Mutating a minibinder against malonate decarboxylase acyl carrier protein

The target is malonate decarboxylase acyl carrier protein: MTKKSLNTLHFEFKAEQLKEPIDIDFHFGVVGSGDMEVLIHPKKNSNKAEFKVVTPVTGFEHVWEKVLQKFVNESGVHDVLFEINDNNATPAVVSLRLYQSIGELAAAGKEGE

The starting binder is: DEEYIEEQIFDLAKKARSIKEVVDGLKDLFFIFGLDIKNEEDLKVIKRILEGVKKKDPKFYDKNIKKAAEEFLAQ

Backbone model:
Amino acid sequence: MTKKSLNTLHFEFKAEQLKEPIDIDFHFGVVGSGDMEVLIHPKKNSNKAEFKVVTPVTGFEHVWEKVLQKFVNESGVHDVLFEINDNNATPAVVSLRLYQSIGELAAAGKEGE
Amino acid sequence: DEEYIEEQIFDLAKKARSIKEVVDGLKDLFFIFGLDIKNEEDLKVIKRILEGVKKKDPKFYDKNIKKAAEEFLAQ
Repeated sequence: MTKKSLNTLHFEFKAEQLKEPIDIDFHFGVVGSGDMEVLIHPKKNSNKAEFKVVTPVTGFEHVWEKVLQKFVNESGVHDVLFEINDNNATPAVVSLRLYQSIGELAAAGKEGE
Repeated sequence: DEEYIEEQIFDLAKKARSIKEVVDGLKDLFFIFGLDIKNEEDLKVIKRILEGVKKKDPKFYDKNIKKAAEEFLAQ
């Protein structure tokens, strides 16, 4: 019998050039098949982007590291913890949802005027 | 594995909200798998993968991927 178990991975990265800090909590996405949800929590003055990844997939830590490192370096996000609840998202979907999440977060912040 | 990458392209295109997101997703995808569009041999592999996606579902490709693939390849 094949049973999926959940694994928790932790990463942290510091962007080569820090941009605007993340300063609001945000939730993006859903845990559907081949997808993931992202919860965004401020970590004021940490100067880094932290990730907690809960995923049923094992042995792919190097892929997560590569995807997340590129995302952090390109976006410059910092002072933030991303909680990712993954249900078999592919690397391309991981990247897509992360960029969508910060875009939606930025839009939500502007609407709060 | 090219078939694995093809499956990711389908998944990307189903979840993207714009052609720009598909273009950017293709850039990220091929970067993750170490395929450089400016490398002649890698470009051959990239084109073969895109053709494989087209062969598997031509209508979906034409509707959701073709324009982004053309924009991606034109850089």

Every structure and outcome described here is computed, and none rests on a binding measurement.

Trial 1 makes Q8L and D11A in the binder's first helix, and the predicted effect is strongly negative. In the starting design, Q8 lies against target T90 and P91 and hydrogen-bonds to the backbone of target A92, while D11 rests on target V93. The variant cannot be placed reliably on the target. Leucine's inability to make the glutamine's hydrogen bond is a plausible cause, although the two mutations are not separated.

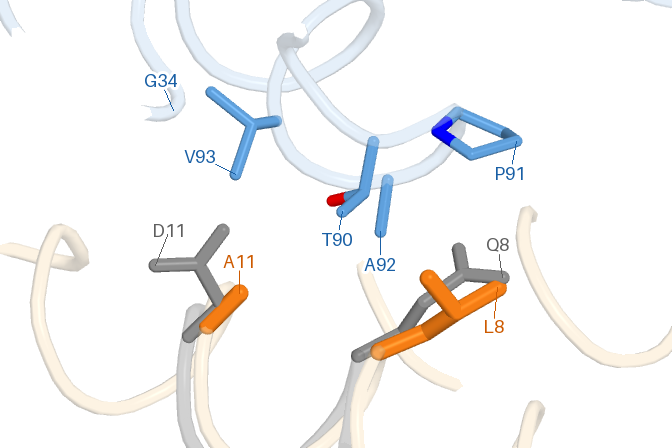
Binder mutations Q8L and D11A near target T90, P91, A92 and V93, with old side chains gray, new ones orange and target residues blue. Only one of the repeated predictions is pictured each time, with dashes for its possible hydrogen bonds; a bond that most other predictions lack is treated as absent in the text.

Trial 2 combines D11E with I32G, and predicted affinity decreases. Binder I32, in the second helix, sits against target V67 and P91 and makes a backbone hydrogen bond to target K66. Glycine only grazes that area, and E11 keeps little contact with target V93. Binder Y4 and F33 find new contacts on target F60, but these apparently do not make up for the lost nonpolar side chain.

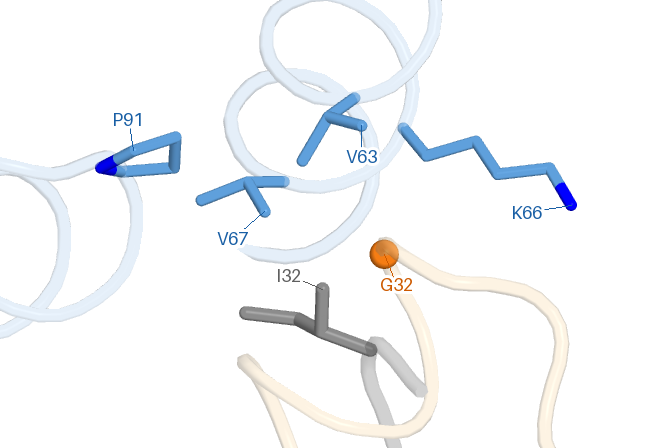
Binder mutation I32G beside target V63, K66, V67 and P91.

Trial 3, D11T with K15Q, is heavily disfavored by the calculation. Binder K15, in the first helix, reaches across target D35, V93 and R97, and D11 also meets V93. Glutamine is shorter than lysine and has no positive charge to complement D35. That may contribute, but the variant has no dependable bound model in which to check it.

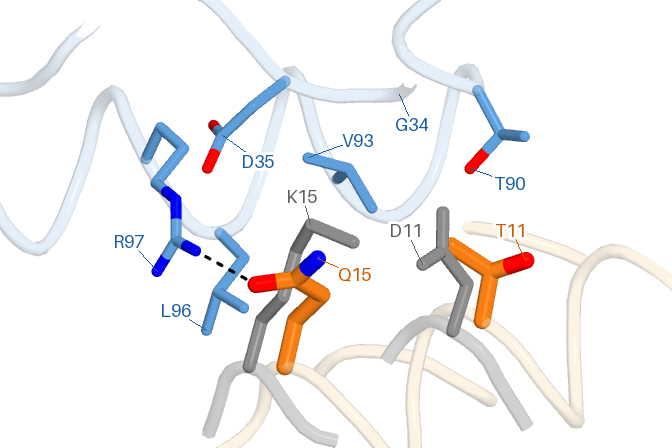
Binder mutations K15Q and D11T with target D35, V93 and R97.

Trial 4 introduces E7Y and D24N, and the modelled interface improves. Neither original residue has a lasting contact with the target. The new Y7, in the first helix, settles against target T90, whereas N24, in the second, still has no steady partner. The added aromatic contact is the visible explanation, though removing two negative charges could also matter. Both mutations are carried into the running best.

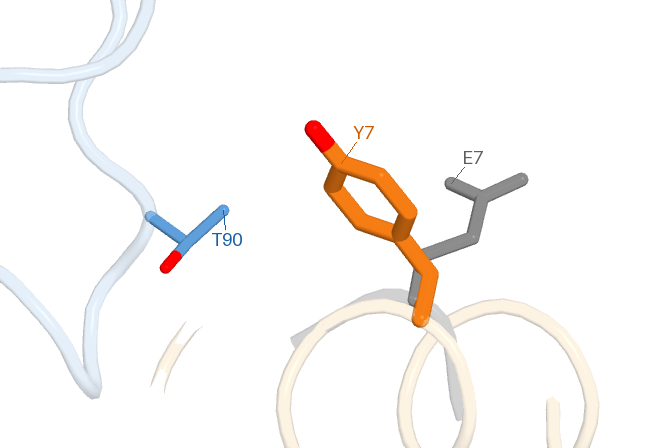
Binder mutation E7Y next to target T90.

Trial 5 makes L12Y alone, and this variant is predicted to bind far more weakly than the running best. Binder L12, in the first helix, makes a nonpolar contact with target L96. Tyrosine keeps it and also reaches target A92, but binder Y7 leaves target T90 and binder Q8 loses its hydrogen bond to A92. The larger ring seems to gain its contact by displacing useful neighbours.

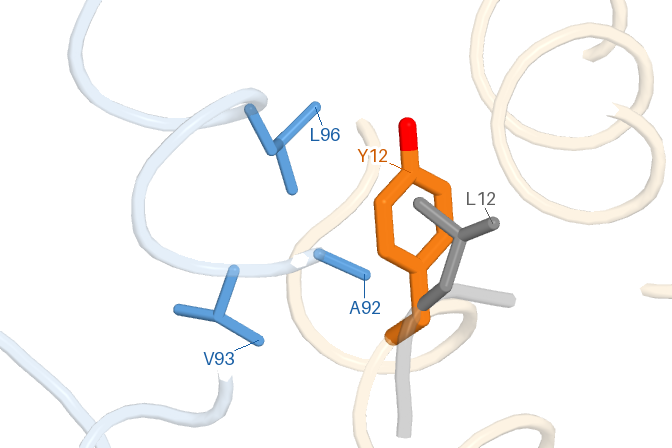
Binder mutation L12Y among target A92, V93 and L96.

Trial 6 pairs Q8S with K15E, and predicted affinity decreases sharply. Serine preserves the hydrogen bond to the target A92 backbone and adds one to target T90. E15 forms a salt bridge with target R97, but gives up target V93 and brings a negative charge close to target D35. Binder F31 and I32 also lose contacts. Repulsion from D35 is a reasonable suspect, although a cost from the shorter serine cannot be excluded.

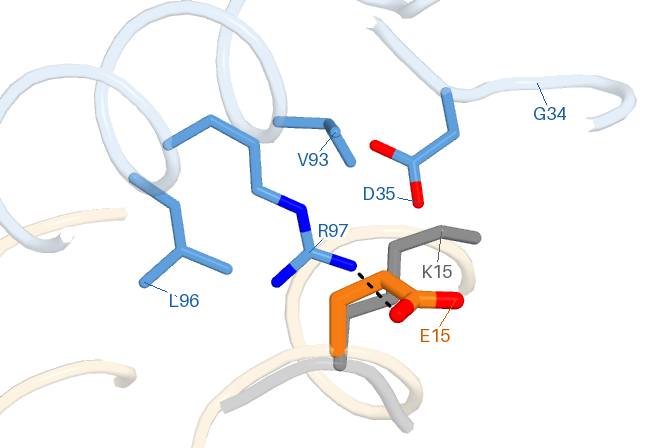
Binder mutation K15E with target D35, V93 and R97.

In trial 7, K15E and A16K together have a strongly negative predicted effect. Binder A16, in the loop after the first helix, only brushes target L96 and Q100, and K15 spans target D35, V93 and R97. No convincing bound arrangement emerges for the variant. The charge reversal is shared with trial 6, which adds to the suspicion against it without isolating it.

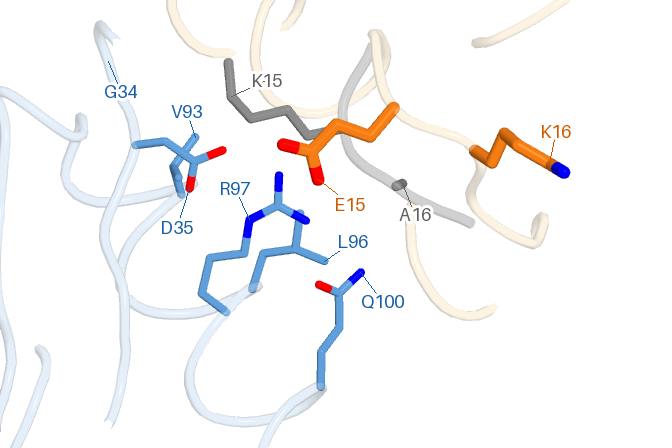
Binder mutations K15E and A16K, laid onto the earlier design's pose, near target D35, L96, R97 and Q100.

Trial 8 tests K15Q by itself, and the modelled interface deteriorates. Glutamine hydrogen-bonds to target R97, and binder D11 gains a hydrogen bond to target T90, yet the lysine's contacts with target D35 and V93 disappear. With only one mutation involved, the inference is firmer: lysine's reach and charge appear to be worth more than the new hydrogen bonds.

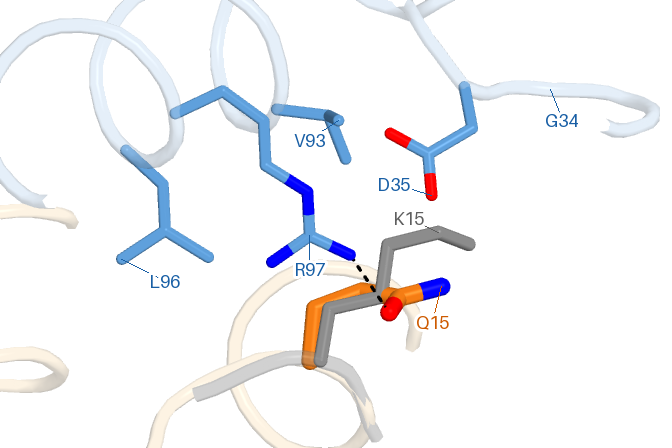
Binder mutation K15Q beside target D35, V93 and R97.

Trial 9, L12F with D28E, is disfavored by the calculation. F12 meets target A92 in place of L96, and binder Q8 again loses its hydrogen bond to A92. In the second helix, E28 behaves much like D28, with a salt bridge to target K70, a hydrogen bond to target S95 and the like charge of target E74 nearby. The resemblance to trial 5 makes the ring at position 12 the likelier cause.

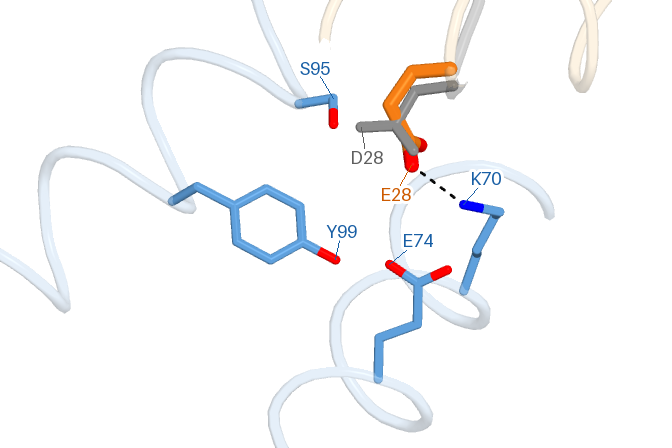
Binder mutation D28E with target K70, E74 and S95.

Trial 10 makes I19L and I32Y, and the variant is predicted to bind more tightly. Y32 retains the backbone hydrogen bond to target K66 and the contacts with target V67 and P91, then extends to touch and hydrogen-bond to target S95. Tyrosine seems well suited to a nonpolar patch with a hydroxyl at its edge. Binder position 19, in the second helix, has no persistent target contact before or after, so any contribution is probably indirect. Both mutations join the running best.

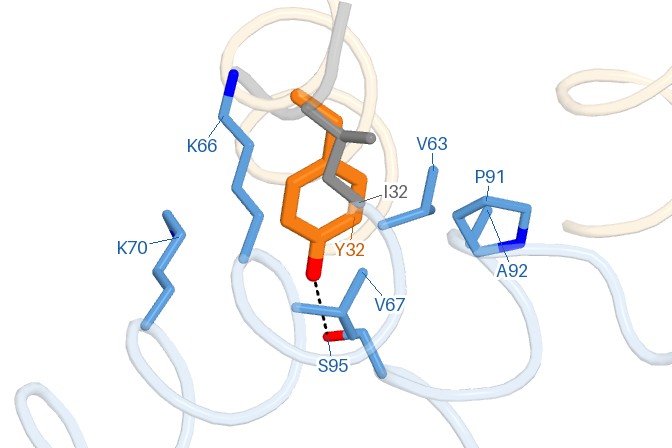
Binder mutation I32Y among target K66, V67, P91 and S95.

With Q8Y and K15R in trial 11, predicted affinity decreases. Arginine looks well accommodated, forming a salt bridge with target D35 and hydrogen bonds to the backbone of target S33 and G34, although it approaches the positive target R97. Y8 lies on target T90 and P91 without glutamine's hydrogen bond to A92, and binder L12 comes off target L96. Either mutation could account for the net loss.

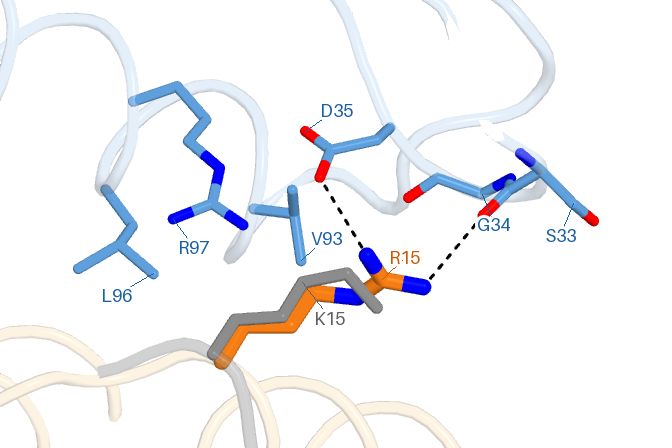
Binder mutation K15R near target S33, G34, D35 and R97.

Trial 12 makes E21I, and the predicted effect is large and negative. Binder E21, in the second helix, lies against target L96 and Q100 and hydrogen-bonds to Q100. With isoleucine, the calculation finds no trustworthy placement for the binder. A branched hydrocarbon cannot supply that hydrogen bond, which suggests that this site needs a flexible side chain with a polar tip.

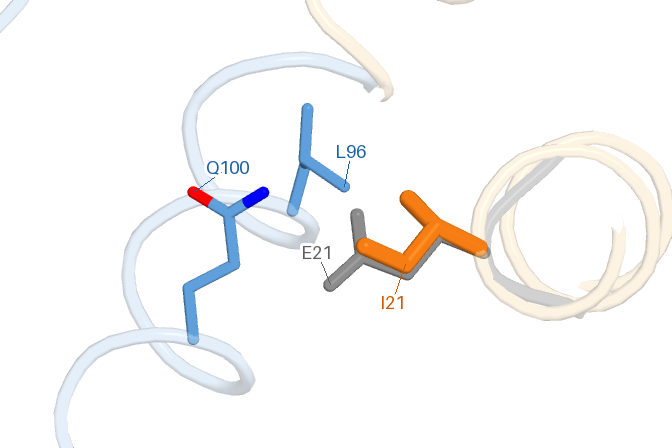
Binder mutation E21I, laid onto the earlier design's pose, beside target L96 and Q100.

Trial 13 combines D11L and Y32R, a pair strongly disfavored by the calculation. In the running best, D11 only skims target G34, T90 and V93, whereas Y32 engages target K66, V67, P91 and S95. The variant's bound position is uncertain. Putting a positive charge on a largely nonpolar patch beside K66 is the more obvious liability, though D11L may share the responsibility.

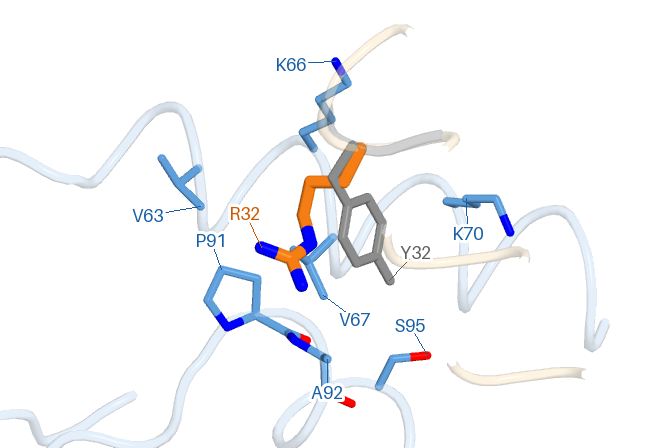
Binder mutation Y32R, laid onto the earlier design's pose, with target K66, V67, P91 and S95.

In trial 14, F31L makes the modelled interface deteriorate markedly. Binder F31, in the second helix, rests on target K66 and K70, whose long hydrocarbon stems can support an aromatic ring. Leucine reaches only K70. In the binder's first helix, Q8 loses its hydrogen bond to target A92 and L12 leaves target L96, suggesting that the ring helps seat the whole binder.

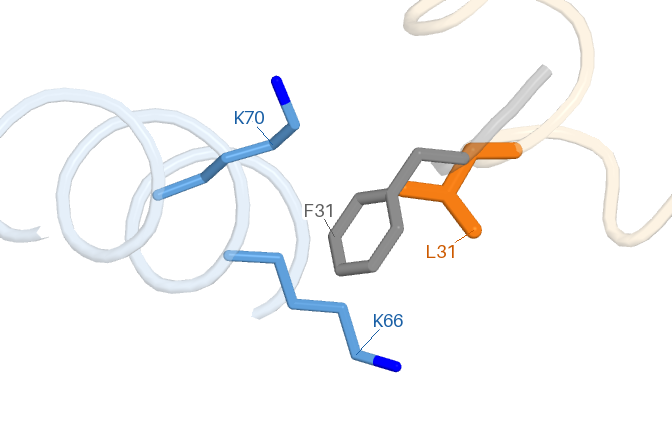
Binder mutation F31L against target K66 and K70.

Trial 15 makes D28N, and predicted affinity increases. Binder D28 forms a salt bridge with target K70 but also sits near the negative target E74. Neutral asparagine hydrogen-bonds to K70 and keeps the hydrogen bond to target S95, while binder Q8 gains contact with target A92. Relief of the repulsion appears to outweigh the lost salt bridge. The mutation is kept in the running best.

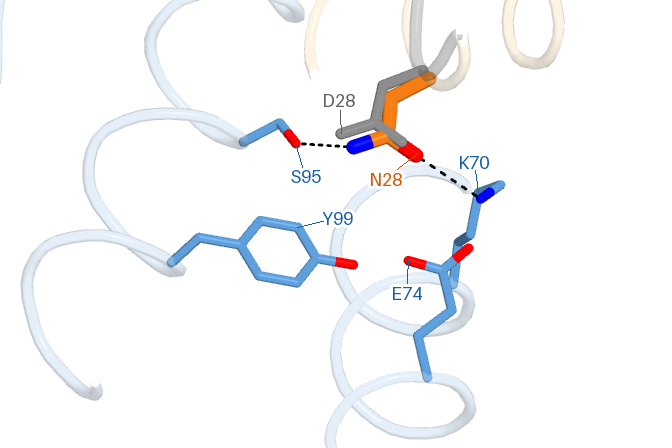
Binder mutation D28N with target K70, E74 and S95.

Trial 16 introduces L12W and E21Q, giving a variant predicted to bind much more weakly. Both original residues touch target L96, and E21 also hydrogen-bonds to target Q100. No reliable complex is obtained, so the new contacts are unknown. Crowding by tryptophan would fit the other aromatic mutations at position 12, but the loss of charge at 21 may also count.

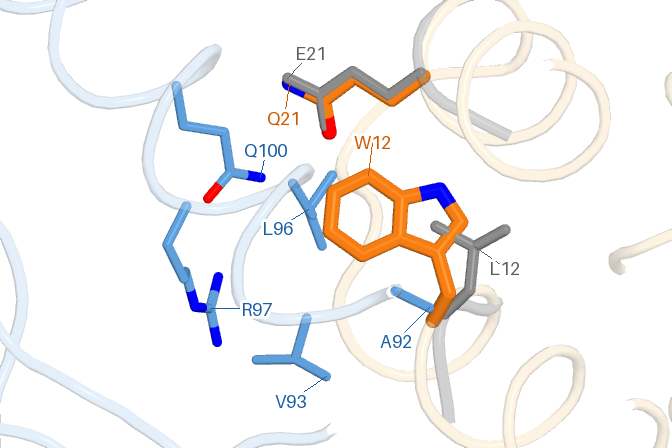
Binder mutations L12W and E21Q, laid onto the earlier design's pose, near target A92, L96 and Q100.

Trial 17 makes L29W, and predicted affinity decreases steeply. Binder L29, in the second helix, hardly reaches target A92. Tryptophan makes fuller contact there, while binder Q8 loses both its contact with A92 and its hydrogen bond to that backbone. As in trial 5, added bulk seems to dislodge a more valuable interaction.

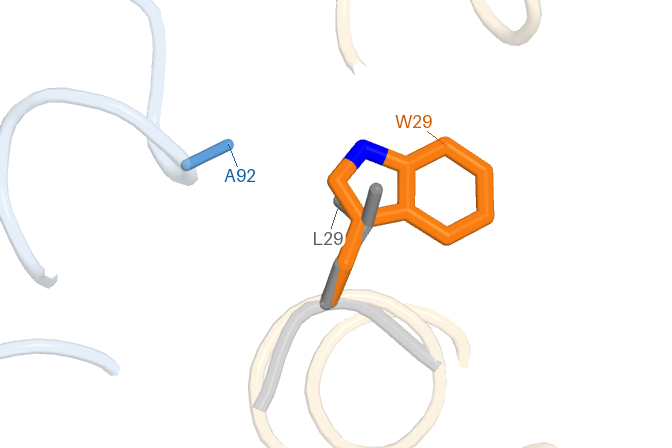
Binder mutation L29W next to target A92.

The best design overall carries E7Y, I19L, D24N, D28N and I32Y. Its interface is modelled with confidence, and it is predicted to bind far more tightly than the starting binder.

Its sequence is: DEEYIEYQIFDLAKKARSLKEVVNGLKNLFFYFGLDIKNEEDLKVIKRILEGVKKKDPKFYDKNIKKAAEEFLAQ

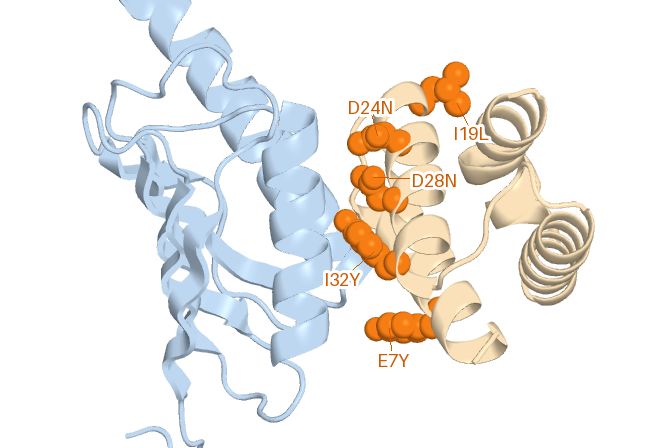
The whole final complex, with the target pale blue, the binder pale orange and side chains that differ from the start as orange spheres.

Against this target, the predictions favor a binder that covers the helix running from P91 to E104 and reaches across to target K66, V67 and K70. On the binder's first helix, they favor glutamine at 8 to hydrogen-bond to the target A92 backbone, leucine at 12 against target L96, and lysine at 15 along target V93 and R97. Tyrosine at 7 adds a contact with target T90. In the binder's loop, R17 forms a salt bridge with target E104, although no trial tests its worth.

On the binder's second helix, the predictions favor glutamate at 21 for target Q100, a neutral amide at 28 for target K70 and S95, and phenylalanine at 31 across target K66 and K70. Tyrosine at 32 spans target V67, P91 and S95, though, like Y7, it is favored only as part of a pair of mutations. The calculations argue against aromatic bulk at binder positions 12 and 29, isoleucine at 21 and leucine at 31, and, less directly, against a negative charge at 15 and glycine or arginine at 32. Above all, they disfavor contacts gained at the expense of the hydrogen bond between binder Q8 and target A92.